Mutating a minibinder against DsbE

The target is the thiol:disulfide interchange protein DsbE from Gammaproteobacteria.

Target sequence: MQGDKTLTQADLQGKPALVNVWATWCISCRVEHPVLNKLAEKGVVIYGINYKDDNASALKWLAEFHNPYQLDIRDEDGNLGLNLGVYGAPETFFIDAKGVIRDKFVGVIDETVWREQLAAKYQALVDEAKP

Starting minibinder: SEGDYKIGSGFLEKLFEKVDDEENAMKLAEQLVPMYINNKDKKAAEKFLKKAKSKKLRKYFDKALKVINQ

Structure prediction before any mutation:
Amino acid sequence: MQGDKTLTQADLQGKPALVNVWATWCISCRVEHPVLNKLAEKGVVIYGINYKDDNASALKWLAEFHNPYQLDIRDEDGNLGLNLGVYGAPETFFIDAKGVIRDKFVGVIDETVWREQLAAKYQALVDEAKP
Amino acid sequence: SEGDYKIGSGFLEKLFEKVDDEENAMKLAEQLVPMYINNKDKKAAEKFLKKAKSKKLRKYFDKALKVINQ
Repeated sequence: MQGDKTLTQADLQGKPALVNVWATWCISCRVEHPVLNKLAEKGVVIYGINYKDDNASALKWLAEFHNPYQLDIRDEDGNLGLNLGVYGAPETFFIDAKGVIRDKFVGVIDETVWREQLAAKYQALVDEAKP
Repeated sequence: SEGDYKIGSGFLEKLFEKVDDEENAMKLAEQLVPMYINNKDKKAAEKFLKKAKSKKLRKYFDKALKVINQ
């Protein structure tokens, strides 16, 4: 199988990501979901951890309310979350371009919280990732 | 806080270990490989880059190793 191009340093420039812990039983998660969708539409990379939840319910949620996640990982028994220090939903981890957790936000990310508390933090991580 | 700054790639690596289809594994690898390289920890990057799940991932990881070793 032929690789069709050579990777360069520019091709391997890291970028920040969010990891969002969510569940269909989490009423507060429904409040933040539209904000997550808007962020994903603007190019923010978001990974989901579907925490202690029923898979059929989660798939229905994402089909009905749109899917903001680059990838959503099932954590039906909660063991992945527990091993990563997650204690509930919603929780959102801010990971920089070097893979370091820079912030953990516990609670609902509505429009006001994002605009006033988190957007500048995220932008700083983007700026740090520039060559 | 100390200790937490290296766990972020650990989050994504644990997600990488749980996915079993090649497309999703590749999406996570394309996020993780640059993160490891940018961490300036060449040894950790090389250790991750040896975790091949498929021939496609092995080809990508081999290319990334060449960039690290320039």

Nothing here is measured at the bench: the structures are computed, and each outcome reflects how a prediction model scores the interface.

The first step mutates aspartate 4 to tyrosine in the binder's opening loop, and the predicted effect is negative. Asp4 has no consistent contact with the target. With Tyr4 the binder cannot be placed reliably, so contacts offer no explanation.

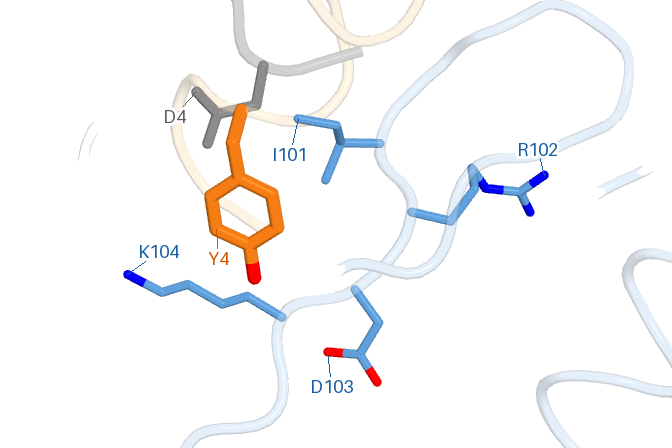
Aspartate 4 to tyrosine, with the old side chain gray, the new one orange, and target residues Ile101 to Lys104 blue. Here and below, any dashes link polar atoms that lie close in one sampled model; the text counts only contacts that most of the models share.

Changing lysine 59 to arginine in helix 4 leaves the ranking about the same. Lys59 grazes the target's Gln2 and Arg59 grazes its Asp4, while binder Asn39 loses a hydrogen bond to the target backbone. Swapping positive side chains at the fringe probably matters little, and the starting design remains the parent.

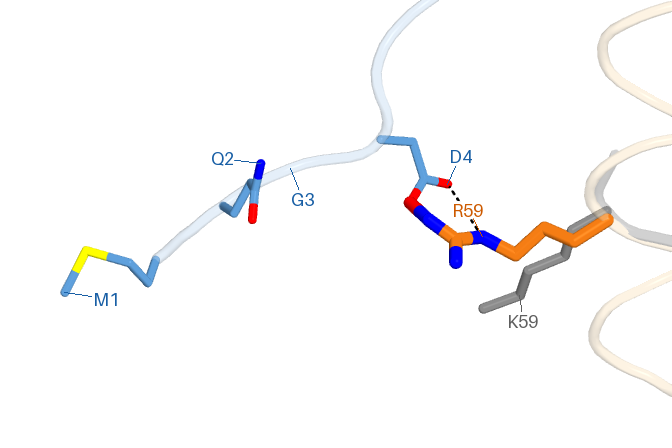
Lysine 59 to arginine, beside target residues Met1 to Asp4.

Methionine 35 to isoleucine, in helix 2, brings a predicted gain. Met35 lies against the target's Ala97, Lys98 and Gly99, whereas Ile35 keeps only Lys98 and Gly99. Elsewhere, binder Tyr5 reaches target Ile101 and binder Leu15 reaches target Val19, though some packing on the target's Tyr47 and Leu7 goes. The shorter, stiffer side chain may help the binder settle against the loop. This design becomes the parent.

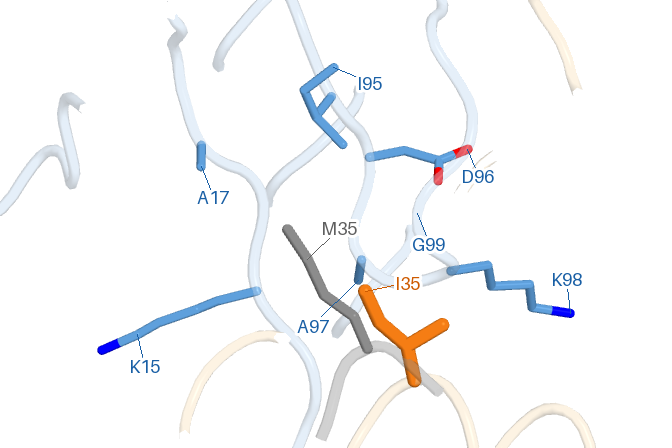
Methionine 35 to isoleucine, with target residues including Ala97, Lys98 and Gly99.

Aspartate 4 to tyrosine, now on the new parent, ranks far lower. Where Asp4 has no regular partner, Tyr4 brushes the target's Leu12. The binder shifts, and its helix 1 loses contacts with target Val19, Ile73 and Leu84, which likely outweighs so faint a touch.

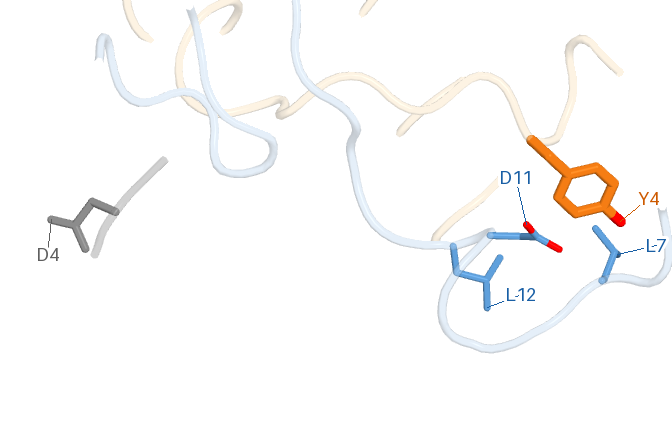
Aspartate 4 to tyrosine near target Leu7, Asp11 and Leu12, with the old binder overlaid on the new pose.

The next step takes the binder's leucine 12 to phenylalanine, for a large predicted loss. The leucine, in helix 1, only just reaches target Ile95, while the ring packs against target Tyr47, Ile95 and Gly99. However, binder Leu15 leaves target Val19 and binder Val67 stops packing against target Gln9. In this parent, the extra bulk may unsettle the fit elsewhere.

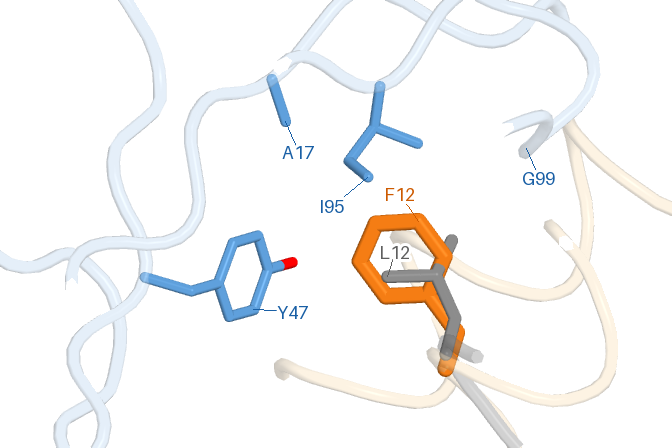
Leucine 12 to phenylalanine, among target Ala17, Tyr47, Ile95 and Gly99.

Alanine 64 to glutamine, in helix 4, is far inferior by the score. Ala64 sits against the target's Leu12, and the variant has no dependable docked position. A long polar side chain plausibly does not fit where a methyl group meets a leucine.

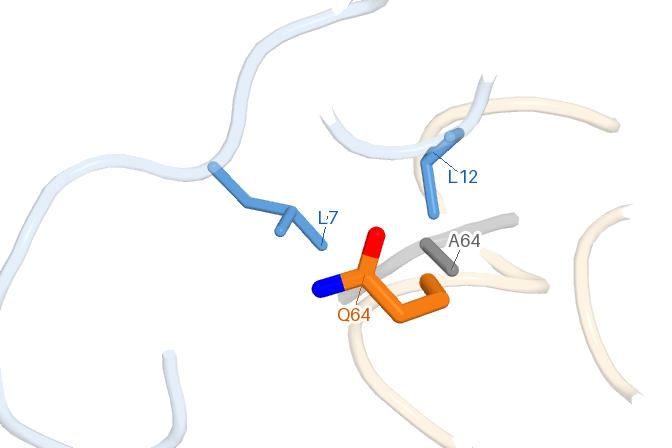
Alanine 64 to glutamine near target Leu7 and Leu12, with the variant overlaid on the parent's pose.

Lysine 18 to tyrosine and proline 34 to glycine, made together, rank lower. Tyr18 rests on target Ile73 and Leu80, as the lysine does. Gly34 trades proline's packing against target Leu12 for a backbone hydrogen bond to it. Some contacts appear elsewhere, but binder Tyr5 loses target Ile101. This step alone cannot divide the blame.

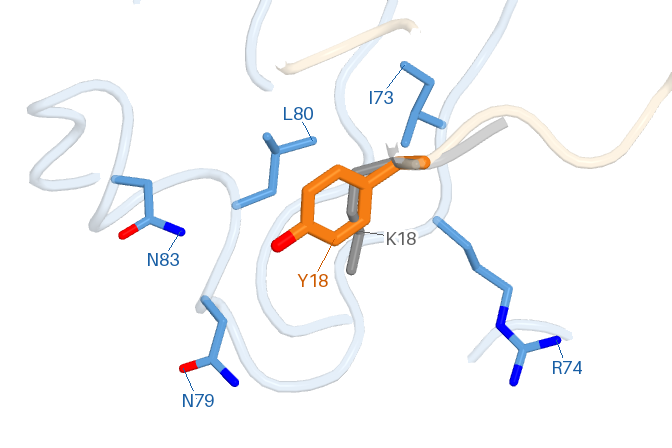
Lysine 18 to tyrosine, with target residues including Ile73 and Leu80.

For asparagine 38 to alanine, in helix 2, the predicted effect is negative. The Asn38 amide hydrogen-bonds to the backbone of target Leu12. Alanine's side chain cannot do that and finds no lasting contact, and the binder docks differently, suggesting that the amide helps position the helix.

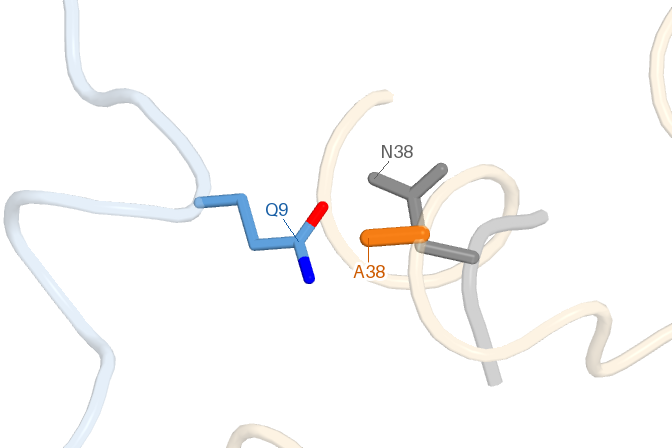
Asparagine 38 to alanine near target Gln9, with the old binder overlaid on the new pose.

Lysine 18 to tyrosine by itself gives a large predicted loss. The ring keeps lysine's contacts with target Ile73 and Leu80, but binder Gln31 loses its hydrogen bond to target Tyr47. The binder's Tyr5 and Leu15 also give up the contacts that came with Ile35, so the cost seems to arise away from the mutation.

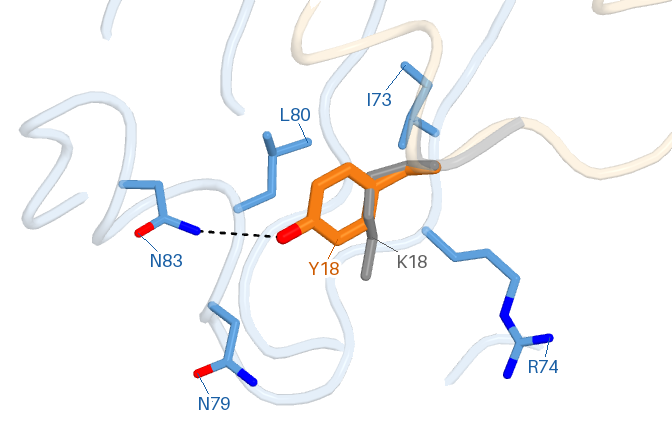
Lysine 18 to tyrosine, beside target Ile73, Asn79, Leu80 and Asn83.

Leucine 12 to phenylalanine and lysine 18 to tyrosine, made together, rank higher. Phe12 turns leucine's faint touch on target Ile95 into packing against Ile95 and Tyr47. Tyr18 keeps target Leu80, exchanges Ile73 for Asn79, and hydrogen-bonds to Asn83. Each mutation alone is a large predicted loss on the same parent, so the gain belongs to the pair. Perhaps the two rings seat helix 1 in a way neither can separately. Both pass into the new parent.

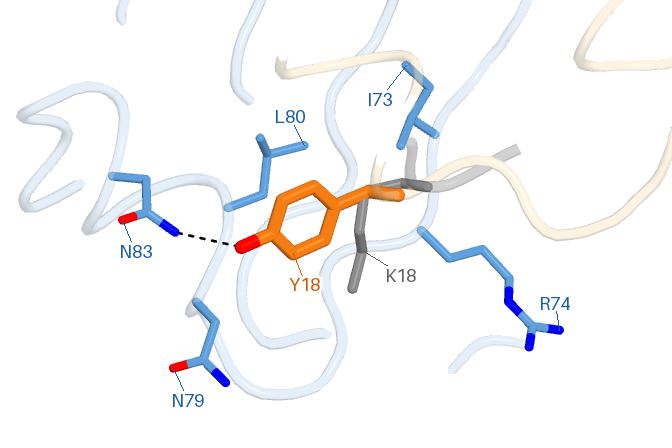
Lysine 18 to tyrosine, with target residues including Asn79, Leu80 and Asn83.

With glutamine 31 to glutamate, in helix 2, the predicted effect is strongly negative. Gln31 lies against target Tyr47 and hydrogen-bonds to both it and the backbone of target Lys15. Glu31 makes neither bond and meets target Leu71 in a shifted pose. Glutamate has a similar shape but is charged and lacks the amide's hydrogen bond donor, which probably explains the result.

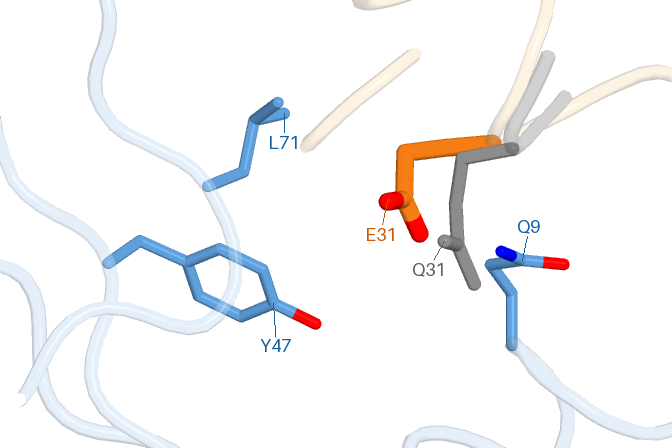
Glutamine 31 to glutamate near target Gln9, Tyr47 and Leu71, with the old binder overlaid on the new pose.

Combining asparagine 38 to isoleucine with tyrosine 60 to serine ranks far lower. Position 38 only skims the target before and after, while Ser60 in helix 4 loses the ring's contact with target Leu7. The binder shifts and sheds packing against target Phe93, Tyr47 and Leu12. Either mutation, or both, could be responsible.

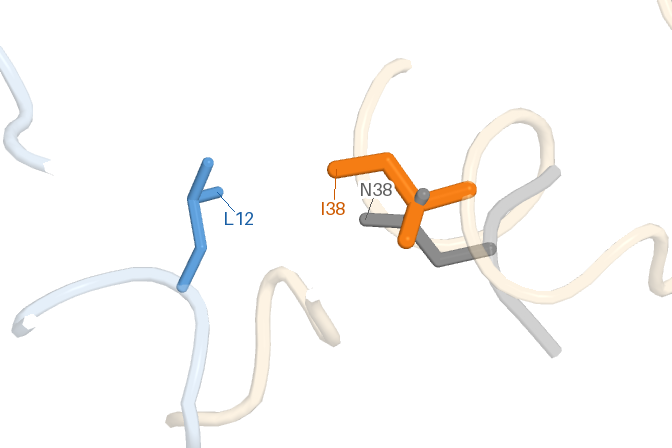
Asparagine 38 to isoleucine near target Leu12, with the old binder overlaid on the new pose.

Lysine 63 to valine, in helix 4, produces a large predicted loss. Lys63 lies against target Leu7, which valine hardly reaches. The binder's Ala64 and Val67 also lose target Leu12 and Leu7, respectively. Lysine's long carbon chain appears to provide a hydrophobic surface that valine is too short to replace.

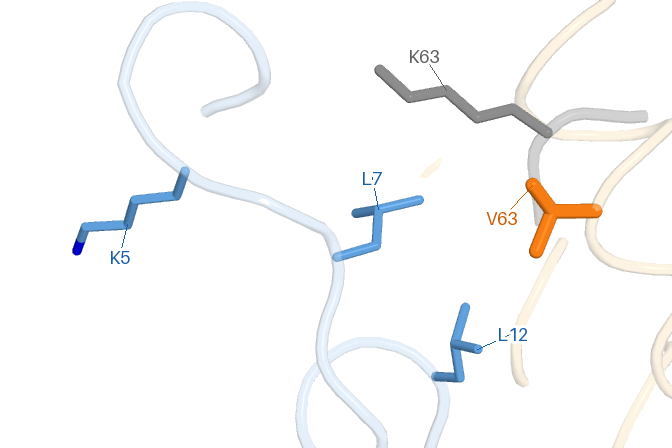
Lysine 63 to valine, beside target Lys5, Leu7 and Leu12.

In helix 1, lysine 14 to tyrosine is far inferior by the score. Tyr14 retains lysine's contact with target Leu80 and adds packing and a hydrogen bond with target Asn83. Yet the binder's Phe11, Leu28 and Ala64 lose target Phe93, Tyr47 and Leu12, respectively. The local additions seem to come at the expense of hydrophobic packing across the interface.

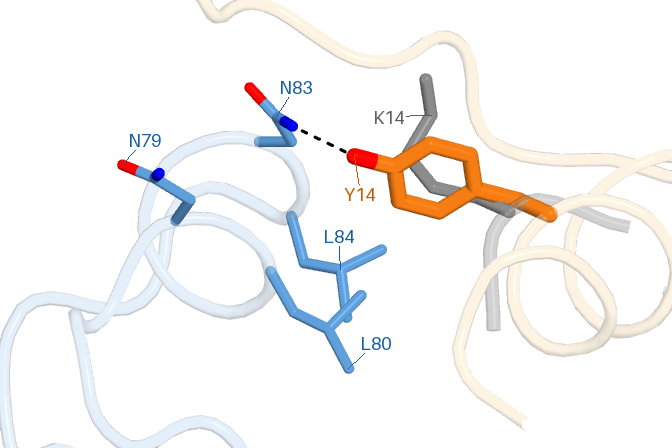
Lysine 14 to tyrosine, next to target Asn79, Leu80, Asn83 and Leu84.

Proline 34 to glycine, on its own, ranks lower. In helix 2 the proline ring presses against target Leu12 and Gly14, whereas glycine makes only glancing contacts. The binder's Lys27 and Asn38 gain hydrogen bonds, but its Val67 loses a backbone hydrogen bond to target Gln9. The new bonds apparently do not make up for the ring's fit.

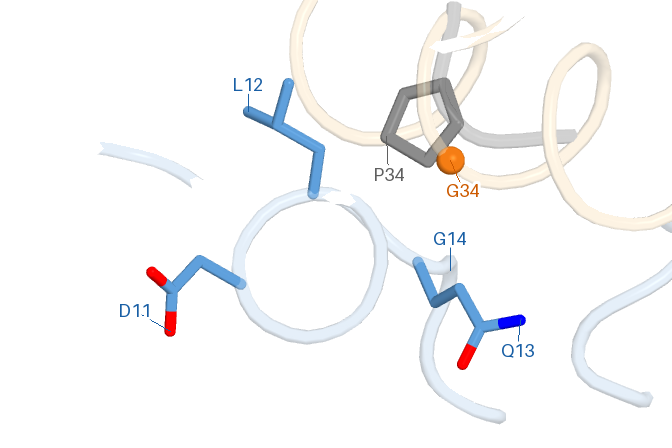
Proline 34 to glycine, along target residues Asp11 to Gly14.

Isoleucine 7 to methionine with tyrosine 18 to phenylalanine is about neutral by the score. In the opening loop, Ile7 has no stable contact and Met7 merely brushes target Val100. Phe18 keeps the packing against target Asn79 and Leu80 without the bond to Asn83. The ring may matter more than its hydroxyl, though Met7 could be masking a cost. The parent is unchanged.

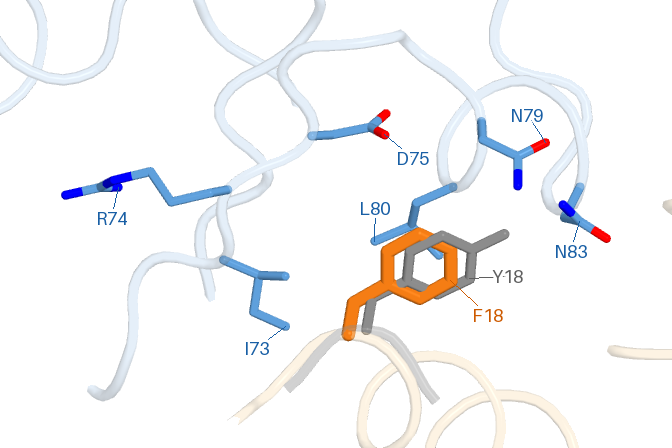
Tyrosine 18 to phenylalanine, with target residues including Asn79, Leu80 and Asn83.

Mutating proline 34 to methionine gives a predicted loss. Proline's packing against target Leu12 and Gly14 gives way to light touches on Asp11, Leu12 and Gln13, and the binder's Gln31 and Val67 each lose a hydrogen bond. Taken with the glycine result, this suggests that a compact, rigid residue suits this target loop.

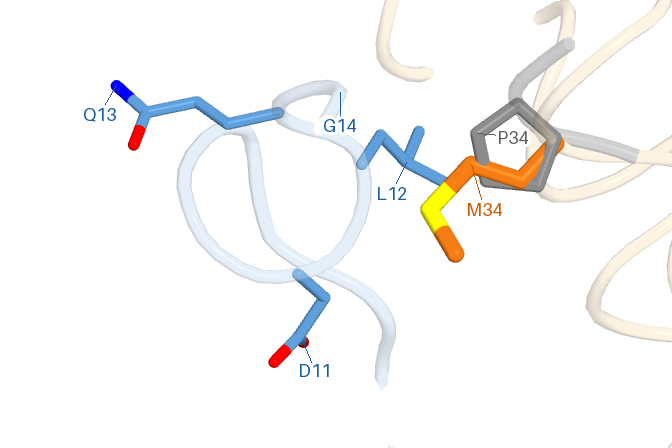
Proline 34 to methionine, along target residues Asp11 to Gly14.

For isoleucine 7 to arginine, the predicted effect is positive. Neither side chain holds a contact with the target, but nearby binder Tyr5 gains a hydrogen bond to the backbone of target Asn83. Arginine may suit an exposed position and alter how the loop lies, although no contact of its own explains the gain. The mutation is kept.

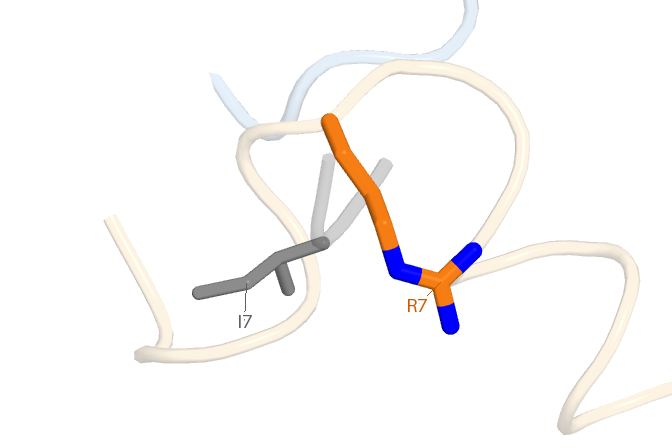
Isoleucine 7 to arginine, with the old binder overlaid on the new pose and no target residue close enough to draw.

The best design carries Arg7, Phe12, Tyr18 and Ile35. It ranks far higher than the start, and its interface is predicted with confidence.

Final sequence: SEGDYKRGSGFFEKLFEYVDDEENAMKLAEQLVPIYINNKDKKAAEKFLKKAKSKKLRKYFDKALKVINQ

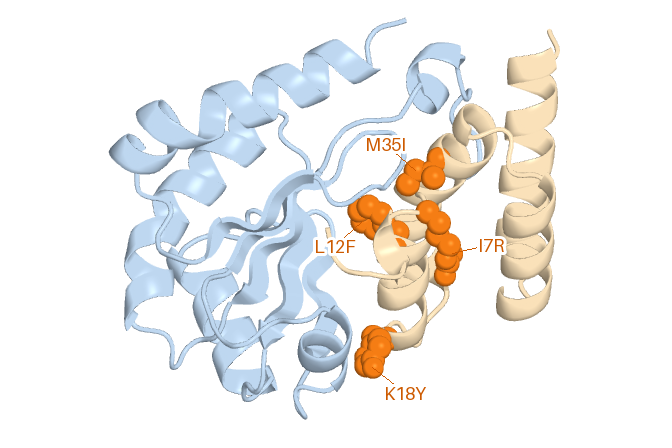
The final complex, with the target pale blue, the binder pale orange and the mutated side chains as orange spheres.

Against DsbE, the predictions favor a hydrophobic face over the target's strands. Binder Phe11 and Phe12 together cover target Val19, Tyr47, Phe93, Ile95 and Ile101, while binder Leu15 and Leu28 extend the cover to target Ile73 and Leu71. An aromatic ring at binder position 18 suits target Asn79 and Leu80, but Tyr18 and Phe12 are favored only as a pair.

In helix 2, the predictions favor neutral amides at 31 and 38 for hydrogen bonding, proline at 34 against target Leu12, and isoleucine at 35 against target Lys98 and Gly99. In helix 4 they favor a long side chain at 63 and a small one at 64, which join binder Tyr60 and Val67 around the target's Leu7 and Leu12. In the opening loop, arginine is preferred to isoleucine at 7.

The changes to avoid, by these predictions, are tyrosine at binder position 4 or 14, a negative charge at 31, a flexible residue at 34, loss of the amide at 38, a short side chain at 63 and polar bulk at 64. Extra contacts at a mutated position are a poor guide by themselves, since they can come with losses across the rest of the interface.